Side-chain edits in a nanobody modelled against peptide deformylase

We start with a nanobody of 120 residues, modelled with all three of its binding loops, the CDRs, and part of its framework resting on peptide deformylase from Leptospira interrogans serogroup Icterohaemorrhagiae serovar Lai. Every structure here, and every gain, loss or tie in binding, is a computed estimate and not a measurement.

The target sequence is: MSVRKILRMGDPILRKISEPVTEDEIQTKEFKKLIRDMFDTMRHAEGVGLAAPQIGILKQIVVVGSEDNERYPGTPDVPERIILNPVITPLTKDTSGFWEGCLSVPGMRGYVERPNQIRMQWMDEKGNQFDETIDGYKAIVYQHECDHLQGILYVDRLKDTKLFGFNETLDSSHNVLD

The starting binder is: EVQLVESGGGLVKPGGSLRLSCAASGFTPSRFQMAWFRQAPGKEREFVSAIINGGETNYADSVKGRFTISRDNAKNSLYLQMNSLRAEDTAVYYCAAGLGFFEKQPFSYWGQGTLVTVSS

A model of the two together, with the target as the first chain:
């Protein structure tokens, strides 16, 4: 297991544009190790997704996955997936809102509304090309993670800055029951 | 102030149906996920079903196909339609609500529960 340091908001690397991954790159041992490290890092931090810029690698690489939600039921499963060179096109003006969190903005959440149906084009780790319509919770997750590849953090997309705060405070007041 | 009040529990024979309701107040429905949990005597509380922000639903395997969760945002109410009830469905059923978090998060608000008994 090789967990990498997750960069936090304020680090200028998180604001840079990531470069595409080439088909030659995905064949290398270095790439395969990077993917393993990204999954290890995501799982260790208990995230649903991780983008390569968050560990200081300015390449268009996203990993997602939430395989075991029994500990935190109610969250839809997100199948494990490696997403390379994604292009997202919103397909609707209808939005769904979530209190988003980010491994690069620890201990906080903010309410963000995003298009709830998208077209996503991407390549997988085997070089296969995909072009799909994605909706629901996965569409929200993919948009969040792919924003990192453009130097965008969820705090840039807050519905209202008053709907942004620390986890402890947002969960407070009625959580302690006898 | 967030309040959740369950109703609709009772005694029902195996194979029967019940509809549970949860009246919610003190929050904007579209910003919250809601769920049903249950706790049988001597057992740990277990997940039954959830409806998240945007309307997507999920179900525990043990109830999938028999139970249907729904929400009426205008009435700020959550429902659980329970069909083909079995003895193992006997439990206190709890309505729960939490901020509709992108990442895994616990439910912050809980009702007092309504008893469902499935017995001959």
């Amino acid at each position: 297991m090789s967990v990498r340091k997750i960069l936090r908001m304020g680090d200028p690397i998180l604001r840079k544009i990531s470069e595409p991954v080439t088909e030659d790159e995905i064949q290398t041992k270095e790439f395969k190790k990077l993917i393993r490290d990204m999954f290890d890092t995501m799982r260790h931090a208990e995230g649903v997704g991780l983008a390569a810029p968050q560990i200081g690698i300015l390449k268009q690489i996203v990993v997602v996955g939430s395989e075991d939600n029994e500990r935190y039921p109610g969250t839809p499963d997100v199948p494990e997936r490696i997403i390379l060179n994604p292009v997202i096109t919103p397909l609707t003006k209808d939005t769904s809102g979530f209190w988003e969190g980010c491994l690069s903005v620890p201990g906080m959440r903010g309410y963000v509304e995003r298009p709830n149906q998208i077209r996503m084009q991407w390549m997988d780790e085997k070089g296969n090309q995909f072009d799909e319509t994605i909706d629901g919770y996965k569409a929200i997750v993919y948009q969040h993670e792919c924003d990192h590849l453009q130097g965008i953090l969820y705090v840039d997309r807050l519905k209202d800055t008053k709907l942004f705060g620390f986890n402890e405070t947002l969960d407070s007041s009625h959580n302690v029951l006898d | 102030e967030v309040q959740l009040v369950e109703s609709g529990g009772g005694l029902v024979k195996p194979g029967g149906s019940l509809r549970l309701s949860c009246a919610a107040s003190g929050f904007t429905p579209s910003r919250f996920q809601m769920a049903w949990f249950r706790q049988a005597p001597g057992k740990e509380r277990e997940f039954v079903s959830a409806i998240i922000n945007g309307g997507e639903t999920n179900y525990a395997d043990s109830v999938k196909g028999r139970f249907t969760i729904s929400r009426d945002n205008a009435k700020n109410s959550l429902y659980l339609q329970m069909n083909s009830l079995r003895a193992e469905d006997t439990a206190v059923y709890y309505c729960a609500a939490g901020l509709g978090f992108f990442e895994k998060q616990p439910f912050s608000y809980w009702g007092q529960g309504t008893l469902v008994t499935v017995s001959s």

Numbering runs sequentially along each chain, with no antibody scheme. In the binder's CDR3, Phe102 lies against target Glu100 and the helix residues Ile140, Val141 and His144, while binder Leu99 meets target Trp99 and Leu170. CDR1 reaches target Trp99 and Tyr111, and CDR2 covers target Phe98 and Tyr137. Framework residues Phe37 and Phe47 lean on a target loop at Pro73. Each round is compared with the best design so far, which we call the template.

We begin with K104R, and for this variant binding to the target probably persists about unchanged. In CDR3, Lys104 rests against target Tyr72. Arginine keeps that contact and adds another with target Thr75, hydrogen bonds to Ser66 and the Glu67 backbone, and a salt bridge to Asp77. Binder Asn58, however, loses its hydrogen bond to target Gly74. Surface polar groups must give up water to pair, which may also offset the gains. The template keeps lysine.

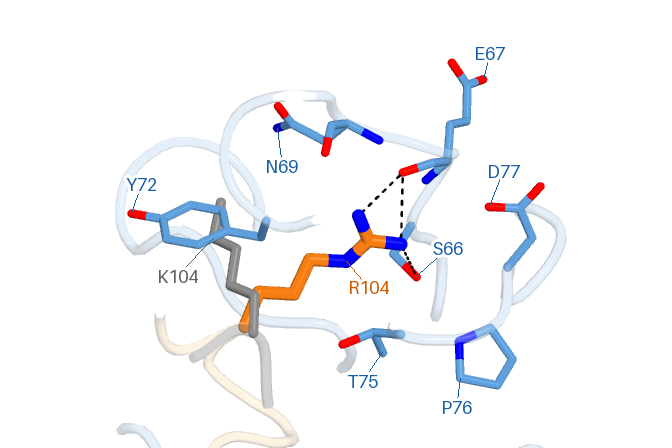
The K104R edit, with the old side chain gray, the new one orange, and target residues including Ser66, Tyr72 and Asp77 blue. Only one of the repeated predictions is pictured each time, with dashes for its possible hydrogen bonds; a bond that most other predictions lack is treated as absent in the text.

Binding with F101G is predicted to improve. The ring of Phe101, in CDR3, lies against target Trp99, Arg109 and Asp171, whereas glycine only grazes the surface. Its neighbours benefit: the backbone of binder Gly100 gains a hydrogen bond to target Arg109, and binder Phe102 reaches target Val48. A small, flexible residue perhaps lets the loop settle better. This variant becomes the template.

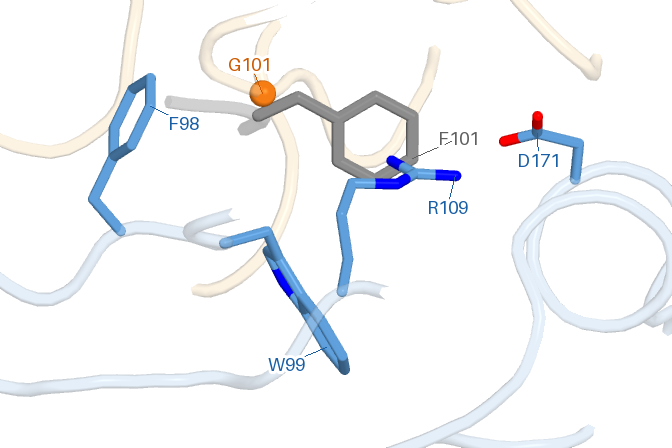
The F101G edit beside target Phe98, Trp99, Arg109 and Asp171.

For this binder, N53I is expected to help binding slightly. Asn53, in CDR2, touches target Gly97 and hydrogen-bonds to its backbone. Isoleucine keeps the touch without the bond, so the contacts do not explain the gain, though a nonpolar side chain may be easier to shield from water here. We carry the edit forward.

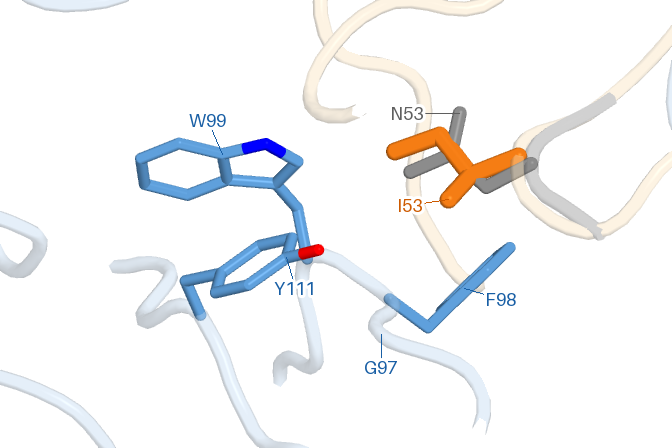
The N53I edit with target Gly97, Phe98, Trp99 and Tyr111.

For the G100Y+F102I variant, binding to the target probably deteriorates sharply. In the template's CDR3, the Gly100 backbone bonds to target Arg109, and Phe102 nestles among target Val48, Phe98, Tyr137 and neighbouring helix residues. The variant cannot be placed reliably, so we have no new contacts to read. Tyrosine may crowd the loop, or isoleucine may fill the pocket poorly, but this round cannot separate them. Neither is kept.

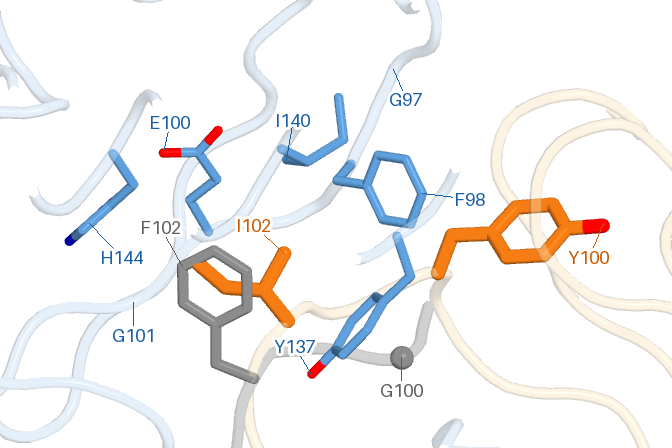
The G100Y+F102I edits, with target residues including Phe98, Tyr137, Ile140 and His144.

Computed binding with T28R+R31M, both in CDR1, improves. Thr28 hardly reaches target Asp178, but Arg28 engages the target's C-terminal tail, hydrogen-bonding to the Asn175 backbone and lying against Val176, with which it also pairs backbone to backbone. Met31 preserves the backbone bond of Arg31 to target Trp99 and its contacts with Tyr111 and Leu163, and now also rests on Trp99, a greasy setting that suits methionine. Nearby, binder Gly26 gains a backbone bond to target Asp178. Either edit or both may be responsible, and both enter the template.

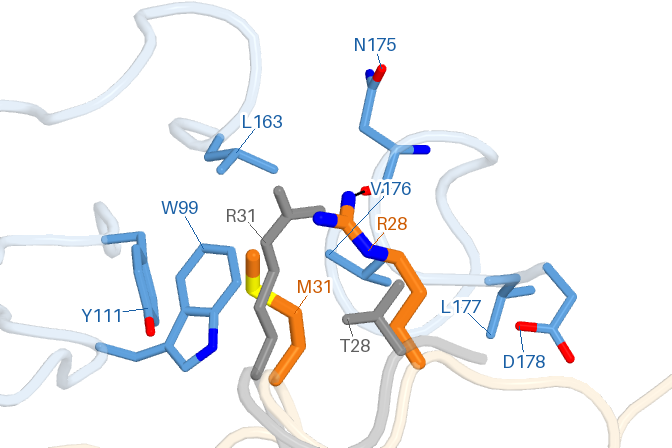
The T28R+R31M edits with target Trp99, Tyr111, Leu163 and Asn175 through Asp178.

Back in CDR3, F102L is predicted to hinder binding. Leucine retains much of the phenylalanine's surroundings, including target Phe98, Tyr137, Ile140 and His144, and gains a backbone bond to target Trp99, but it no longer reaches Val48 or Val141. The smaller side chain seems to leave the pocket underfilled. Phenylalanine stays.

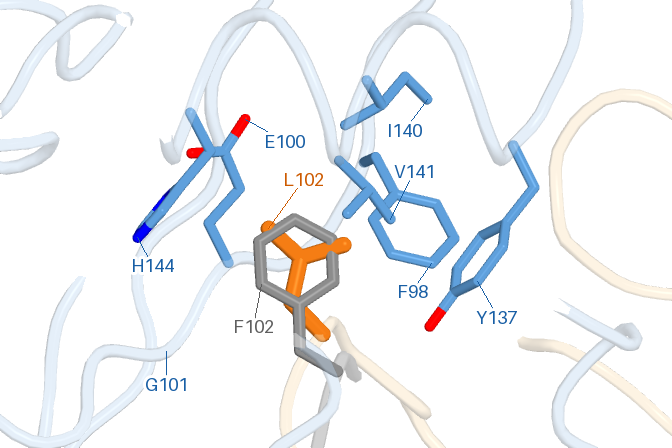
The F102L edit among target Phe98, Tyr137, Ile140, Val141 and His144.

For the Y59H+E103W variant, binding probably stays much the same. Position 59, in CDR2, makes no lasting target contact with either side chain. In CDR3, Glu103 only brushes the target, while tryptophan lies against target Gly101, Cys102 and Leu103. Next door, binder Phe102 loses target Val48, so one contact may simply be traded for another. The template is unchanged.

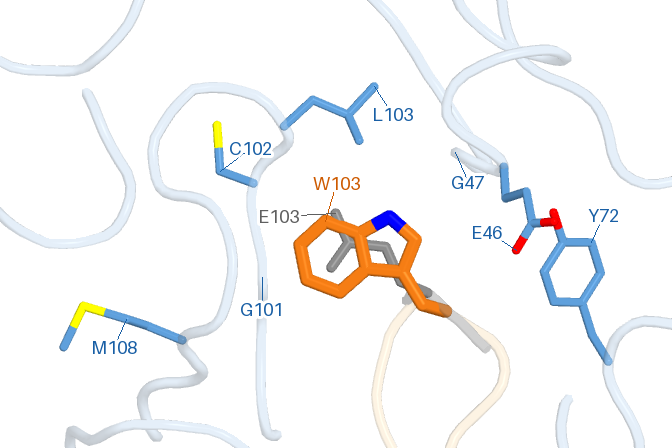
The E103W edit near target Glu46, Tyr72, Gly101, Cys102 and Leu103.

Modelled binding with I53Y worsens. In the current template, Ile53 only skims target Gly97, Trp99 and Tyr111. Tyrosine makes fuller contact, against target Phe98 and Trp99, but binder Ile52 loses target Tyr137 and binder Phe47 loses target Gly74. Making room for the ring may disturb the surrounding fit. We keep isoleucine.

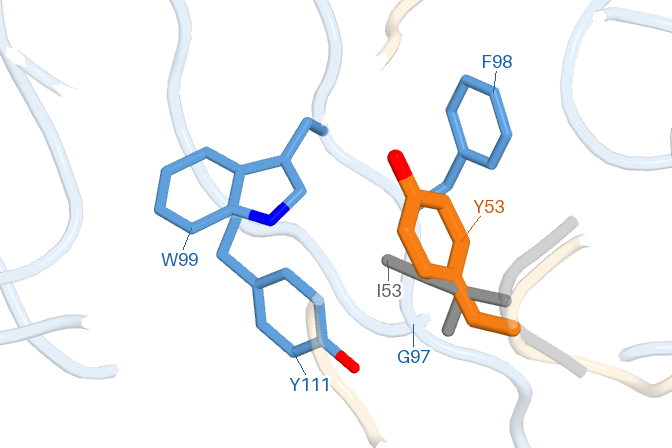
The I53Y edit beside target Gly97, Phe98, Trp99 and Tyr111.

For this binder, G26Y+G100E is expected to hinder binding severely. Both glycines work through their backbones, Gly26 in CDR1 bonding to target Asp178 and Gly100 in CDR3 to target Arg109. One might imagine glutamate pairing with that arginine, but the modelling yields no trustworthy arrangement of the complex. Glycine permits bends and close approaches that other residues resist, which could matter at either site. The pair is dropped.

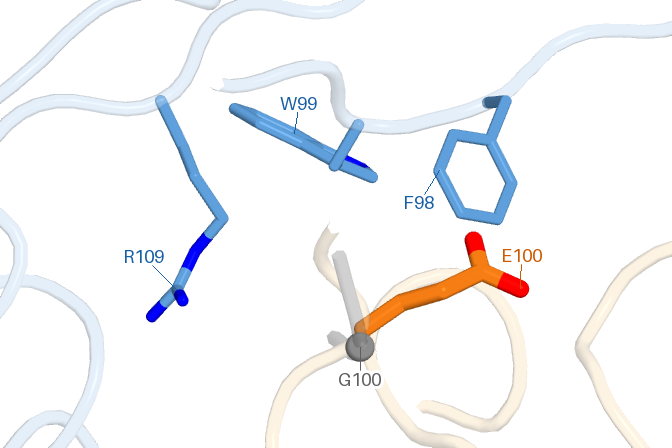
The G100E edit with target Phe98, Trp99 and Arg109.

For the F102W variant, binding to the target probably deteriorates. Tryptophan keeps all the pocket partners of Phe102, adds target Tyr72 and Gly101, and hydrogen-bonds to target Tyr137 and, through the backbone, Trp99. Elsewhere, binder Gln105 slips off target Arg109. These contacts do not readily explain the decline, though the larger ring may strain the fit. The template retains Phe102.

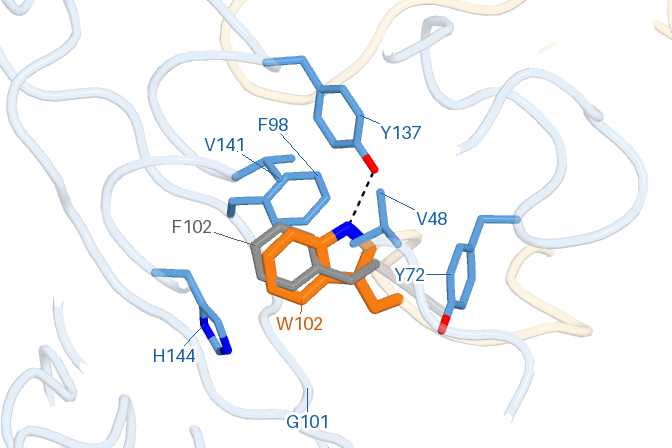
The F102W edit among target Val48, Tyr72, Phe98, Tyr137 and His144.

Binding with L99F is predicted to worsen greatly. Binder Leu99, in CDR3, fits among target Trp99, Arg109, Leu170, Asp171 and Val176, and phenylalanine holds on to only Trp99 and Leu170. The whole binder shifts, and Gly26 and Arg28 lose hydrogen bonds to the target's tail. The rigid ring apparently cannot use the space that leucine occupies, with consequences reaching into CDR1. Leucine stays.

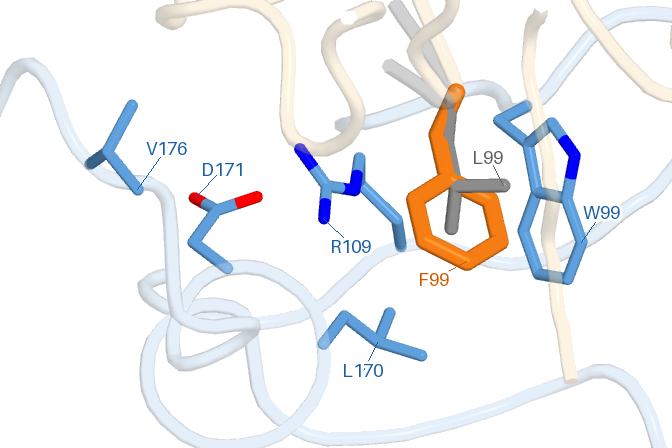
The L99F edit with target Trp99, Arg109, Leu170, Asp171 and Val176.

In CDR2, I53F is computed to hinder binding. Where isoleucine makes only glancing contact, phenylalanine spreads over target Ser96, Gly97, Phe98, Gly136, Tyr137 and Ile140. Yet binder Ile52 loses target Tyr137, just as with tyrosine, and binder Phe102 loses target Val48. Both aromatic rings seem to gain their contacts at their neighbours' expense. This edit is set aside.

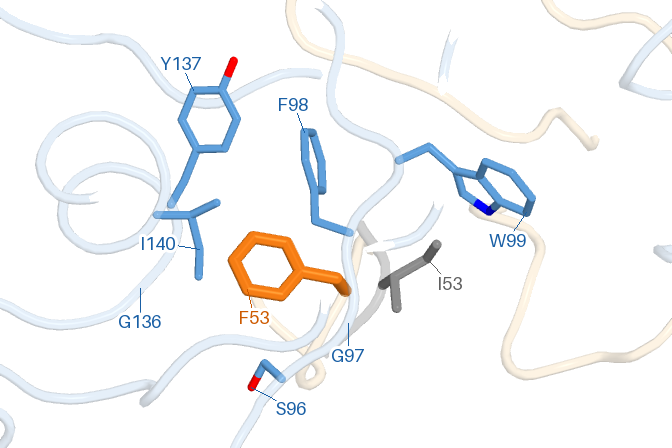
The I53F edit near target Ser96, Gly97, Phe98, Tyr137 and Ile140.

For the variant with G26Y alone, binding probably weakens. Tyrosine gives up the glycine's backbone bonds to target Asp178 and scarcely meets the tail. Binder Arg28 now touches Asp178 but loses its hold on target Asn175 and Val176. The decline is smaller than with G26Y+G100E, suggesting that G100E adds harm of its own in that pair. We keep glycine.

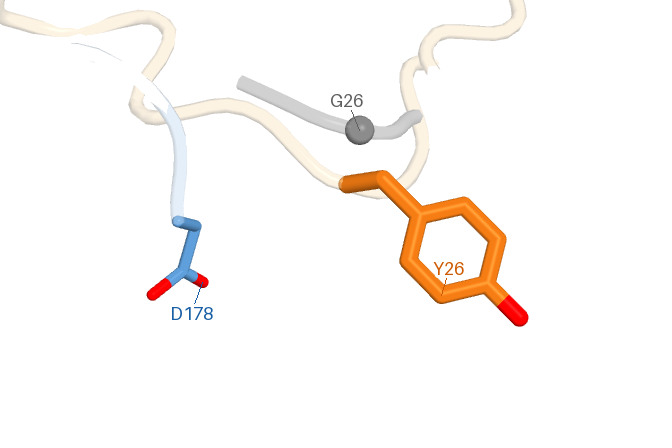
The G26Y edit beside target Asp178.

Binding with G26H is expected to hold roughly level. Histidine also forfeits the glycine's bonds to target Asp178, and only brushes Leu177. Here, though, binder Arg28 keeps its bond to target Asn175 and exchanges its old Val176 contacts for new hydrogen bonds to the backbones of Val176 and Leu177. That continued grip on the tail may be why histidine is tolerated better than tyrosine. The template stands.

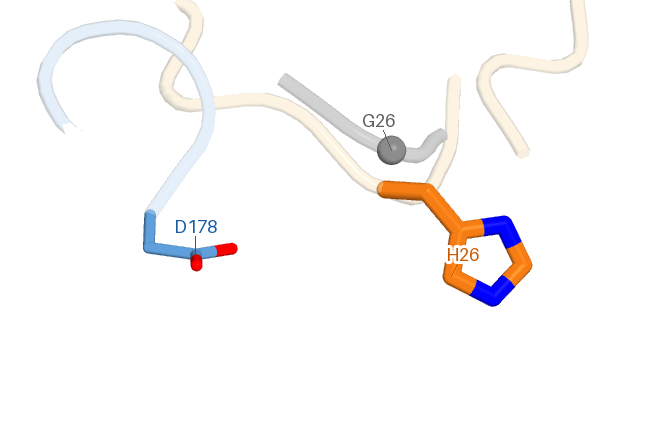
The G26H edit beside target Asp178.

The best design overall therefore carries T28R+R31M+N53I+F101G. Its predicted binding is far better than that of the start, and its interface is modelled with confidence.

Its sequence is: EVQLVESGGGLVKPGGSLRLSCAASGFRPSMFQMAWFRQAPGKEREFVSAIIIGGETNYADSVKGRFTISRDNAKNSLYLQMNSLRAEDTAVYYCAAGLGGFEKQPFSYWGQGTLVTVSS

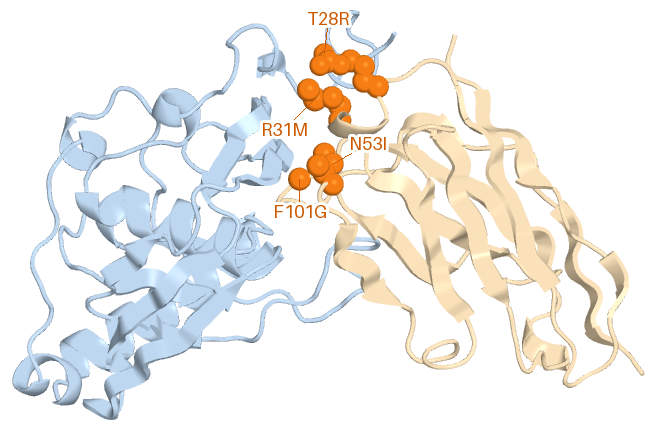
The whole final complex, with the target pale blue, the binder pale orange, and the side chains that differ from the start as orange spheres.

So what does this target want from a binder? The predictions favor a CDR3 anchored by hydrophobic side chains of closely matched size. At binder position 102, phenylalanine suits the pocket between target Val48, Phe98 and the helix better than leucine or tryptophan does. At position 99, leucine suits the patch around target Trp99 and Leu170 far better than phenylalanine. Between them, glycine is favored at 101 and looks safest at 100, although that position changes only in paired edits.

Around this core, the predictions favor Arg28 and Met31 together in CDR1, one hydrogen-bonding to the target's tail and the other resting on target Trp99, Tyr111 and Leu163. Binder position 26 accepts glycine or histidine, and position 53 slightly prefers isoleucine to asparagine. The predictions argue against tyrosine at 26 and against tyrosine or phenylalanine at 53, and the variants with added contacts at 103 or 104 show no clear benefit. On this surface, a larger side chain often touches more of the target without improving predicted binding, so judge each edit also by what its neighbours keep.